An arginine sits on a helix in the middle of this binding site, a long, charged side chain among mostly oily neighbours. It belongs to our target, a DUF6877 domain-containing protein, and the binder facing it is a 126-residue nanobody. Every structure and outcome here is a computational prediction, and none comes from an assay.

Target sequence: MKDGMERINQLLDEYDFPLNAIQMVRERLGDWFISGGKPTDGYVWQQARYLENLIRYGLAERKAVIE

Starting nanobody: QVQLVETGGGLVQPGGSLRLSCTASGFTSREYGMRWVRQAPGKGLEWLSGISASLGITTYADSVKGRFTISRDNAKNTLYLQMNSLQPDDTAVYFCAALTFDYDRRRRRLIPIEYWGQGTQVTVSS

Predicted complex (target, then binder):
Amino acid sequence: MKDGMERINQLLDEYDFPLNAIQMVRERLGDWFISGGKPTDGYVWQQARYLENLIRYGLAERKAVIE
Amino acid sequence: QVQLVETGGGLVQPGGSLRLSCTASGFTSREYGMRWVRQAPGKGLEWLSGISASLGITTYADSVKGRFTISRDNAKNTLYLQMNSLQPDDTAVYFCAALTFDYDRRRRRLIPIEYWGQGTQVTVSS
């Protein structure tokens, strides 16, 4: 992955997350970038890890393969 | 129509102070993080200060910390930058910007929503 934003959007594409989790991530990212942050920063990768942990603990479901 | 308008720029002597204002229309500024950015002649954009949407947490670049103060009046939909102890290298066009992320269900991704003002010139010269 090129940066943490790319990983976050990949996870959002592949899994259904609770809406509260999505809202928390978007608010955290907004605050980070307003504070001079960049998509390559470790904090953005931490948001991706937060979503991955939700998957690990069974709090997000993989979307069905429907095309 | 969405608009951000900066005012308060001008010519000031070294050591002087200015207060910039940025008035938002067409959206509620408290729903967005807000920031100040400047561009000196021949240089790229330099982030100066930001204020978060939900908690009102303020942050500053090291180059302006202690001299500049960001604040927001949500009732007036207006962002401020108080600039003290100005020096010639603070000469720049100063921009106000707003940012939030929205979740676009159709595209299945977080989409940035960003607005910029047209800028106001600050010149620090003796």

Residues are numbered sequentially along each chain, without an antibody scheme, which makes that arginine R26. At the start, the binder's CDR3 loop places F101 and L110 against it, with Y103, R108 and R109 touching the target nearby. Binder residues R35, W47, S52, T59 and L99 cover a second patch, from target D31 to G36.

Each design is built on the best one so far, called the reference, and compared with it. The starting nanobody is the first reference.

Does L110Y help or hurt binding?

Prediction: It hurts. Binder L110 rests against target L12 and R26, and its backbone hydrogen-bonds to target N9. With tyrosine there, the nanobody cannot be placed reliably on the target. A plausible reading is that the larger, rigid ring fits poorly in a space that accommodates leucine.

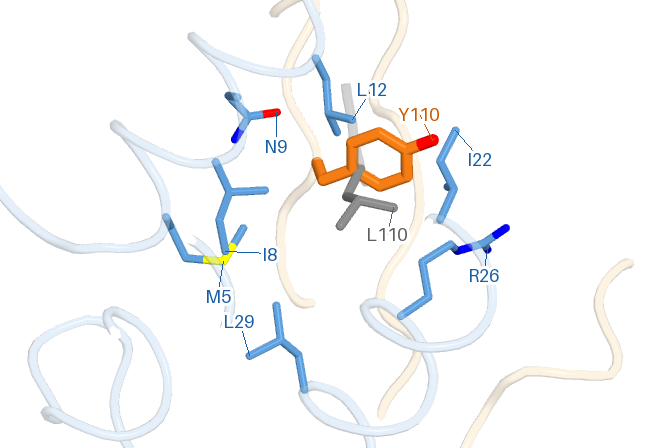
L110Y near target N9, L12 and R26, with the old side chain in gray, the new one in orange and target residues in blue. Throughout, dashed lines are the polar contacts of just the one model drawn; the text goes by what most predictions agree on, which may be fewer bonds.

What is the expected effect of R108M?

Prediction: Weaker binding. Binder R108 forms a salt bridge with target D13 while lying against target K63, a fellow positive charge. Methionine removes both the attraction and the repulsion, and the model settles on no clear binding arrangement. An oily side chain may be a poor match for this charged patch.

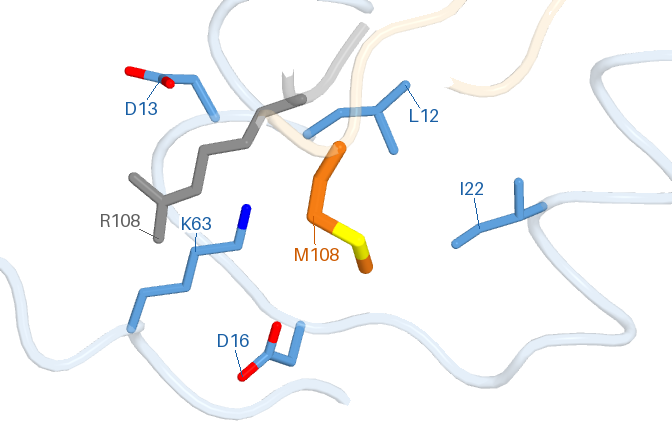
R108M beside target D13, D16 and K63.

Would F101E harm binding?

Prediction: Yes, binding suffers. The ring of binder F101 lies across target R26, L29, G30 and F33, and its backbone hydrogen-bonds to R26. Glutamate could in principle pair with that arginine, but no dependable complex emerges. Burying a charge beside L29 and F33 probably costs more than such a pairing returns.

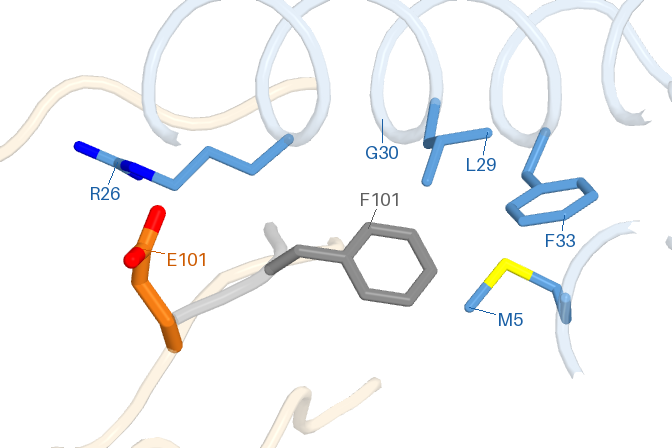
F101E laid onto the reference pose, with target R26, L29 and F33.

Which way does affinity move with S54E/L110V?

Prediction: Downward. Binder S54 only grazes target D31, and glutamate would bring a like charge toward it. Valine shortens the side chain that reaches target L12 and R26. Either change could be responsible, and the modelled complex is too uncertain to separate them.

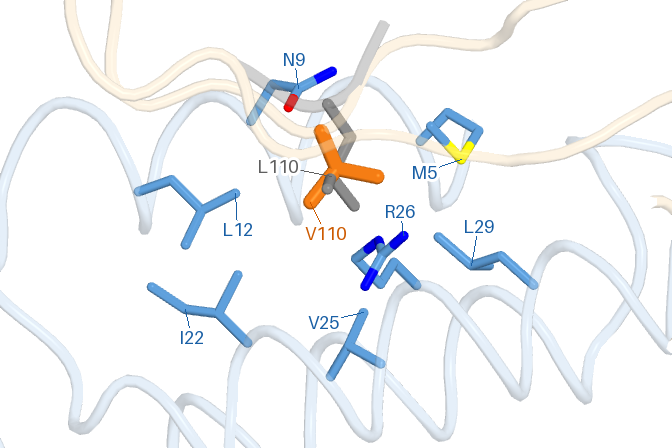
L110V among target N9, L12 and R26.

How does Y103R affect the favourability of binding?

Prediction: It is about the same. Binder Y103 leans on target I22, whereas the arginine finds no lasting partner. Elsewhere in the loop, R108 leaves target K63 for L19 and I22, and binder R109 gains contact with target D13. These shifts may offset the loss, and the reference stays as it is.

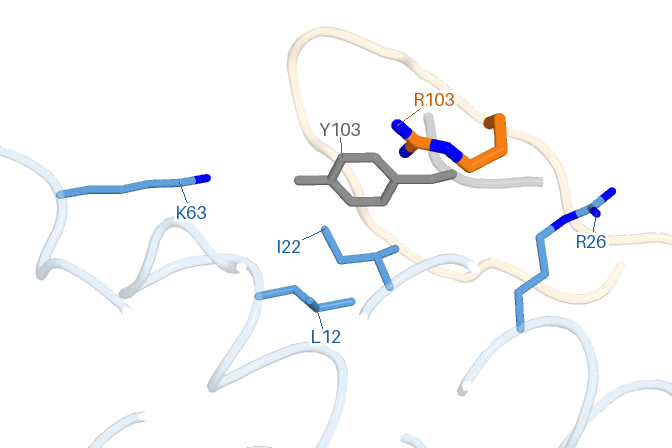
Y103R with target L12, I22, R26 and K63.

Is R108H/L110N a help or a hindrance to binding?

Prediction: A hindrance. Histidine is shorter than the arginine that pairs with target D13, and mostly uncharged. Asparagine puts a polar amide where leucine meets target L12 and R26. The design has no trustworthy placement, and neither change can be blamed alone.

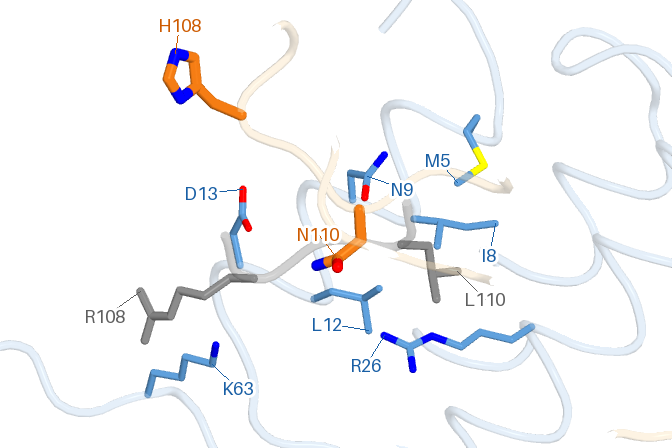
R108H/L110N near target N9, L12, D13, R26 and K63.

What should we expect from Y103L?

Prediction: Diminished binding. Leucine looks like a reasonable partner for target I22, which the tyrosine touches, yet the nanobody's position becomes uncertain. Since arginine gives up that same contact with little consequence, the contacts do not explain this result.

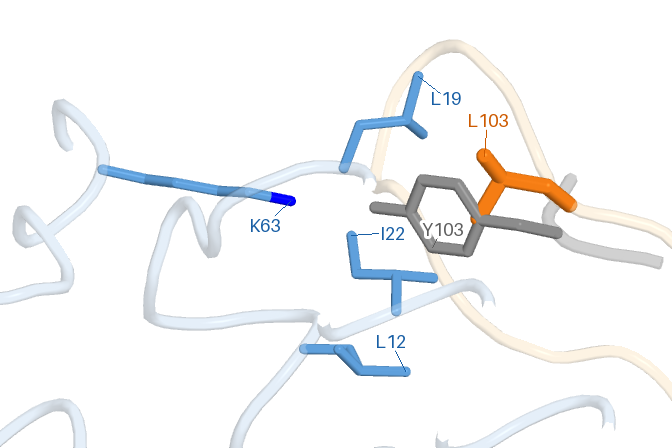
Y103L beside target L12, L19 and I22.

Does F101R cost the binder any affinity?

Prediction: Yes, it does. The change replaces the ring lying on target L29 and F33 with a positive charge, right beside target R26, and no convincing complex results. With both glutamate and arginine faring worse, this spot appears to prefer a nonpolar side chain.

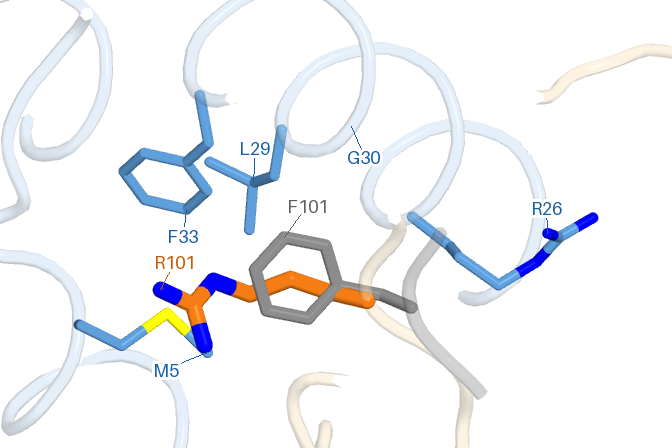
F101R facing target R26, L29, G30 and F33.

In which direction does F101Q/R108L take affinity?

Prediction: Down. Glutamine brings a polar group to the patch around target L29 and F33, while leucine cannot keep the salt bridge to target D13. The binding geometry is unresolved. Both changes resemble earlier unfavourable ones, but their shares of this loss are unknown.

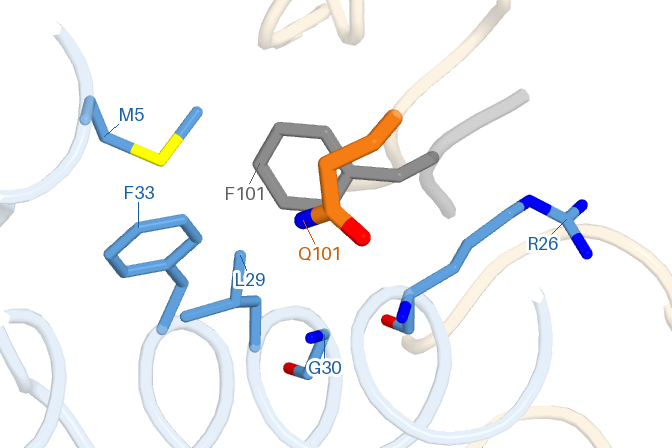
F101Q with target R26, L29 and F33.

Does binding become more or less favourable with F101R/Y103H?

Prediction: Less favourable. The binder gives up the phenylalanine on target L29 and F33 and the tyrosine on target I22, and cannot be positioned with any certainty. F101R already fares worse alone, so this design says little about the histidine.

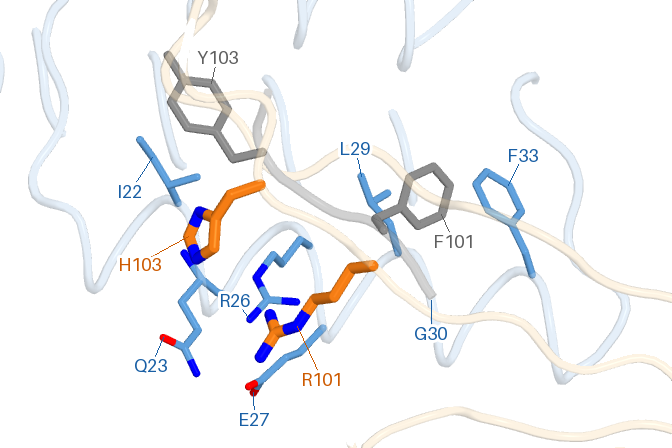
F101R/Y103H laid onto the reference pose, near target I22, R26 and F33.

Does F101I help or hurt binding?

Prediction: It helps, by a large margin. Isoleucine keeps the backbone hydrogen bond to target R26 and the packing against R26, L29 and F33. Contact with target G30 disappears, and binder P112 now reaches target M5.

The likely explanation is shape. Isoleucine is still hydrophobic, but its compact, branched side chain may sit more comfortably against the helix and let the rest of the loop settle. F101I is carried forward in the new reference.

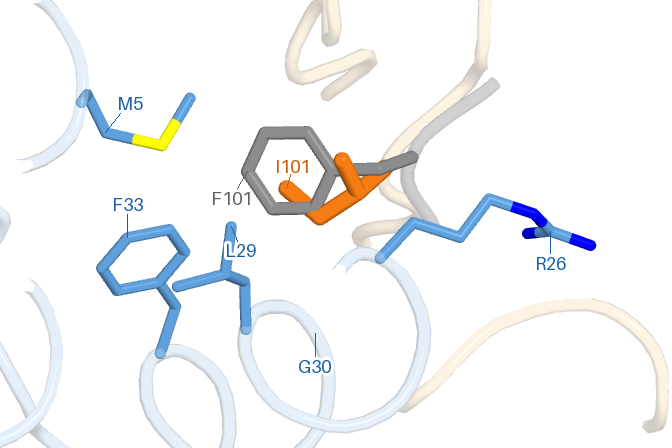
F101I among target M5, R26, L29, G30 and F33.

What effect is R108G expected to have?

Prediction: Essentially none. In this reference, binder R108 makes its salt bridge with target D16 and still lies against target K63. Glycine only brushes target N9, L12, D13 and K63. The salt bridge thus seems dispensable here, perhaps because repulsion from K63 cancels its benefit. The reference keeps its arginine.

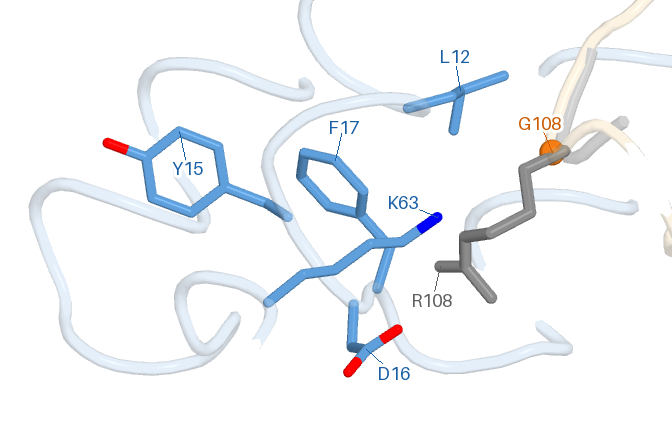
R108G near target L12, D16 and K63.

Would R109Q harm binding?

Prediction: No, it helps. Binder R109 simply rests against target N9. Glutamine preserves that contact and adds a hydrogen bond to the backbone of N9, so its shorter, neutral amide appears better matched to this part of the helix. R109Q joins F101I in the reference.

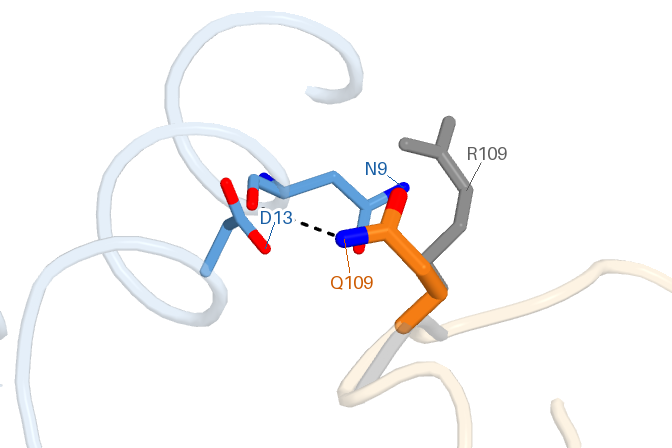
R109Q beside target N9 and D13.

Where does affinity go with S29F/S52T?

Prediction: Upward. Binder S52 in CDR2 only skims target D31 and I34, while threonine, with its extra methyl group, packs against D31. Binder position 29 in CDR1 has no consistent target contact before or after, and binder R35 loses a hydrogen bond to the backbone of target F33.

The threonine offers the more visible explanation, but neither change is tested alone, so the credit belongs to the pair. Both enter the reference.

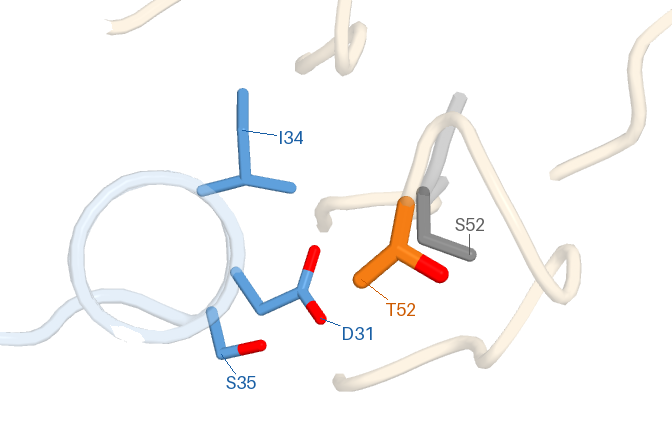
S52T with target D31, I34 and S35.

How is the favourability of binding affected by I101T/R108K?

Prediction: It falls sharply. Threonine still touches target R26 but loses the backbone hydrogen bond to it, along with the packing on target L29 and F33. Binder R108, which in this reference hydrogen-bonds to the backbone of target L12, becomes a lysine that pairs with target D16 and remains near K63. Binder R35 also lets go of target I34.

Lost hydrophobic packing at position 101 would fit the earlier designs, though the lysine may contribute too.

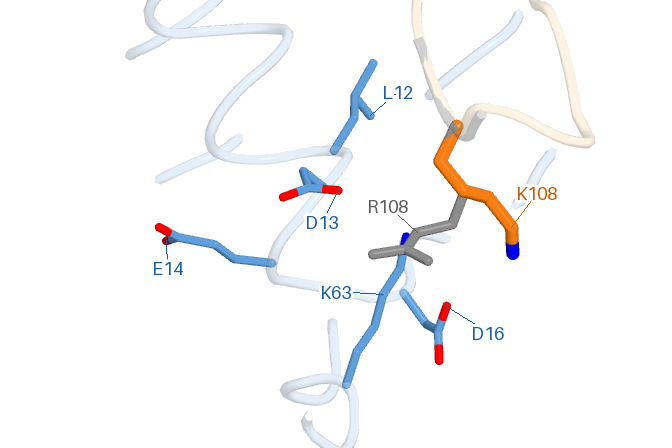
R108K near target L12, D16 and K63.

Is Y103D good or bad for binding?

Prediction: Bad. Aspartate trades the tyrosine's contact with target I22 for a hydrogen bond to target Q23. Binder I101 gains contact with target G30, but binder R108 loses its bond to the backbone of target L12. The new hydrogen bond may not repay the cost of drawing a carboxylate out of water and disturbing the loop.

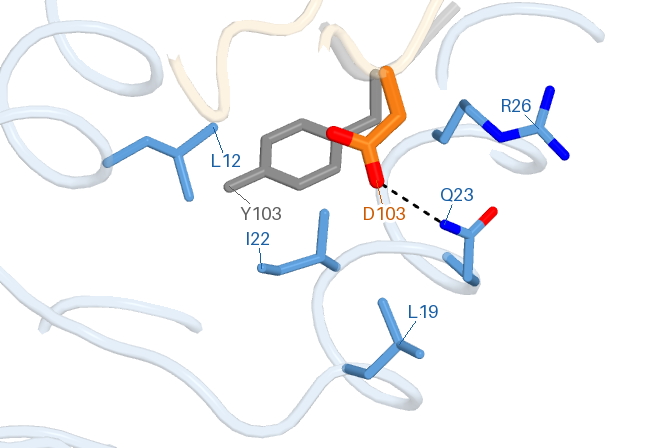
Y103D beside target I22, Q23 and R26.

What is R108I expected to do to binding?

Prediction: Weaken it. Isoleucine sits against target L12 but gives up the hydrogen bond to its backbone and the contact with target K63. Farther away, binder S54 gains a hydrogen bond to target E27, while binder R35 loses target I34.

Glycine is tolerated here in an earlier reference, so losing arginine is unlikely to be the whole story. As with methionine, adding hydrophobic bulk near charged residues may be the problem.

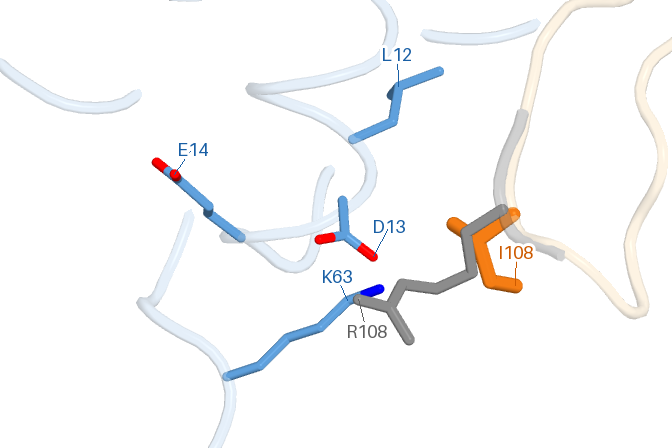
R108I with target L12, D13 and K63.

Does L99I/Y103P hurt binding?

Prediction: Yes, severely. Isoleucine at binder position 99 touches target F33 and I34 just as leucine does, while proline at 103 meets target R26 instead of I22. Binder R108 loses its bond to the backbone of target L12 and its charge repulsion with K63, and binder T52 shifts from target D31 to I34. Binder R35 and T59 gain hydrogen bonds to the target's F33 backbone and S35, respectively.

Such scattered shifts suggest a reseated interface, perhaps because proline constrains the CDR3 backbone, but the two changes cannot be disentangled.

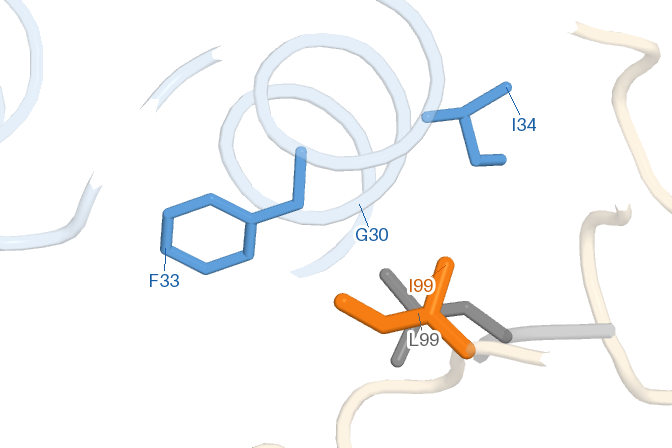
L99I against target G30, F33 and I34.

The best design overall is S29F/S52T/F101I/R109Q. It is predicted to bind far better than the starting nanobody, and its interface is modelled with confidence.

Final sequence: QVQLVETGGGLVQPGGSLRLSCTASGFTFREYGMRWVRQAPGKGLEWLSGITASLGITTYADSVKGRFTISRDNAKNTLYLQMNSLQPDDTAVYFCAALTIDYDRRRRQLIPIEYWGQGTQVTVSS

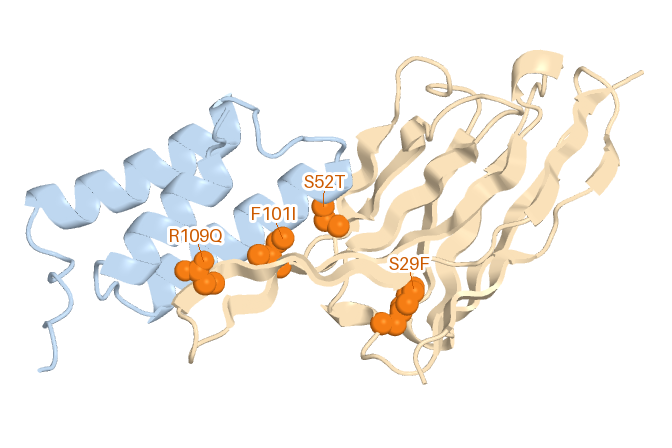
The whole final complex, with the target in pale blue, the binder in pale orange and the side chains changed by S29F/S52T/F101I/R109Q as orange spheres.

So what does this target want from a binder? The predictions favour medium-sized hydrophobic side chains around target R26: isoleucine at binder position 101, reaching target L29 and F33, and leucine at 110, reaching target L12. Both also hydrogen-bond through their own backbones, to target R26 and N9 respectively. Glutamine is favoured at 109, where it bonds to the backbone of N9. On the second patch, binder R35, W47, T59 and L99 hold the target stretch from F33 to G36, and threonine at 52 meets target D31, a change favoured together with phenylalanine at binder position 29.

Two binder positions allow some latitude. Tyrosine at 103 covers target I22 and arginine at 108 bonds to the backbone of target L12, yet arginine at 103 and glycine at 108 are each about neutral where tried. The predictions argue against charge at 101, tyrosine at 110, leucine or aspartate at 103, and bulky hydrophobic side chains at 108. Polar residues at 101, valine or asparagine at 110 and proline at 103 also look risky, though they appear only alongside other changes.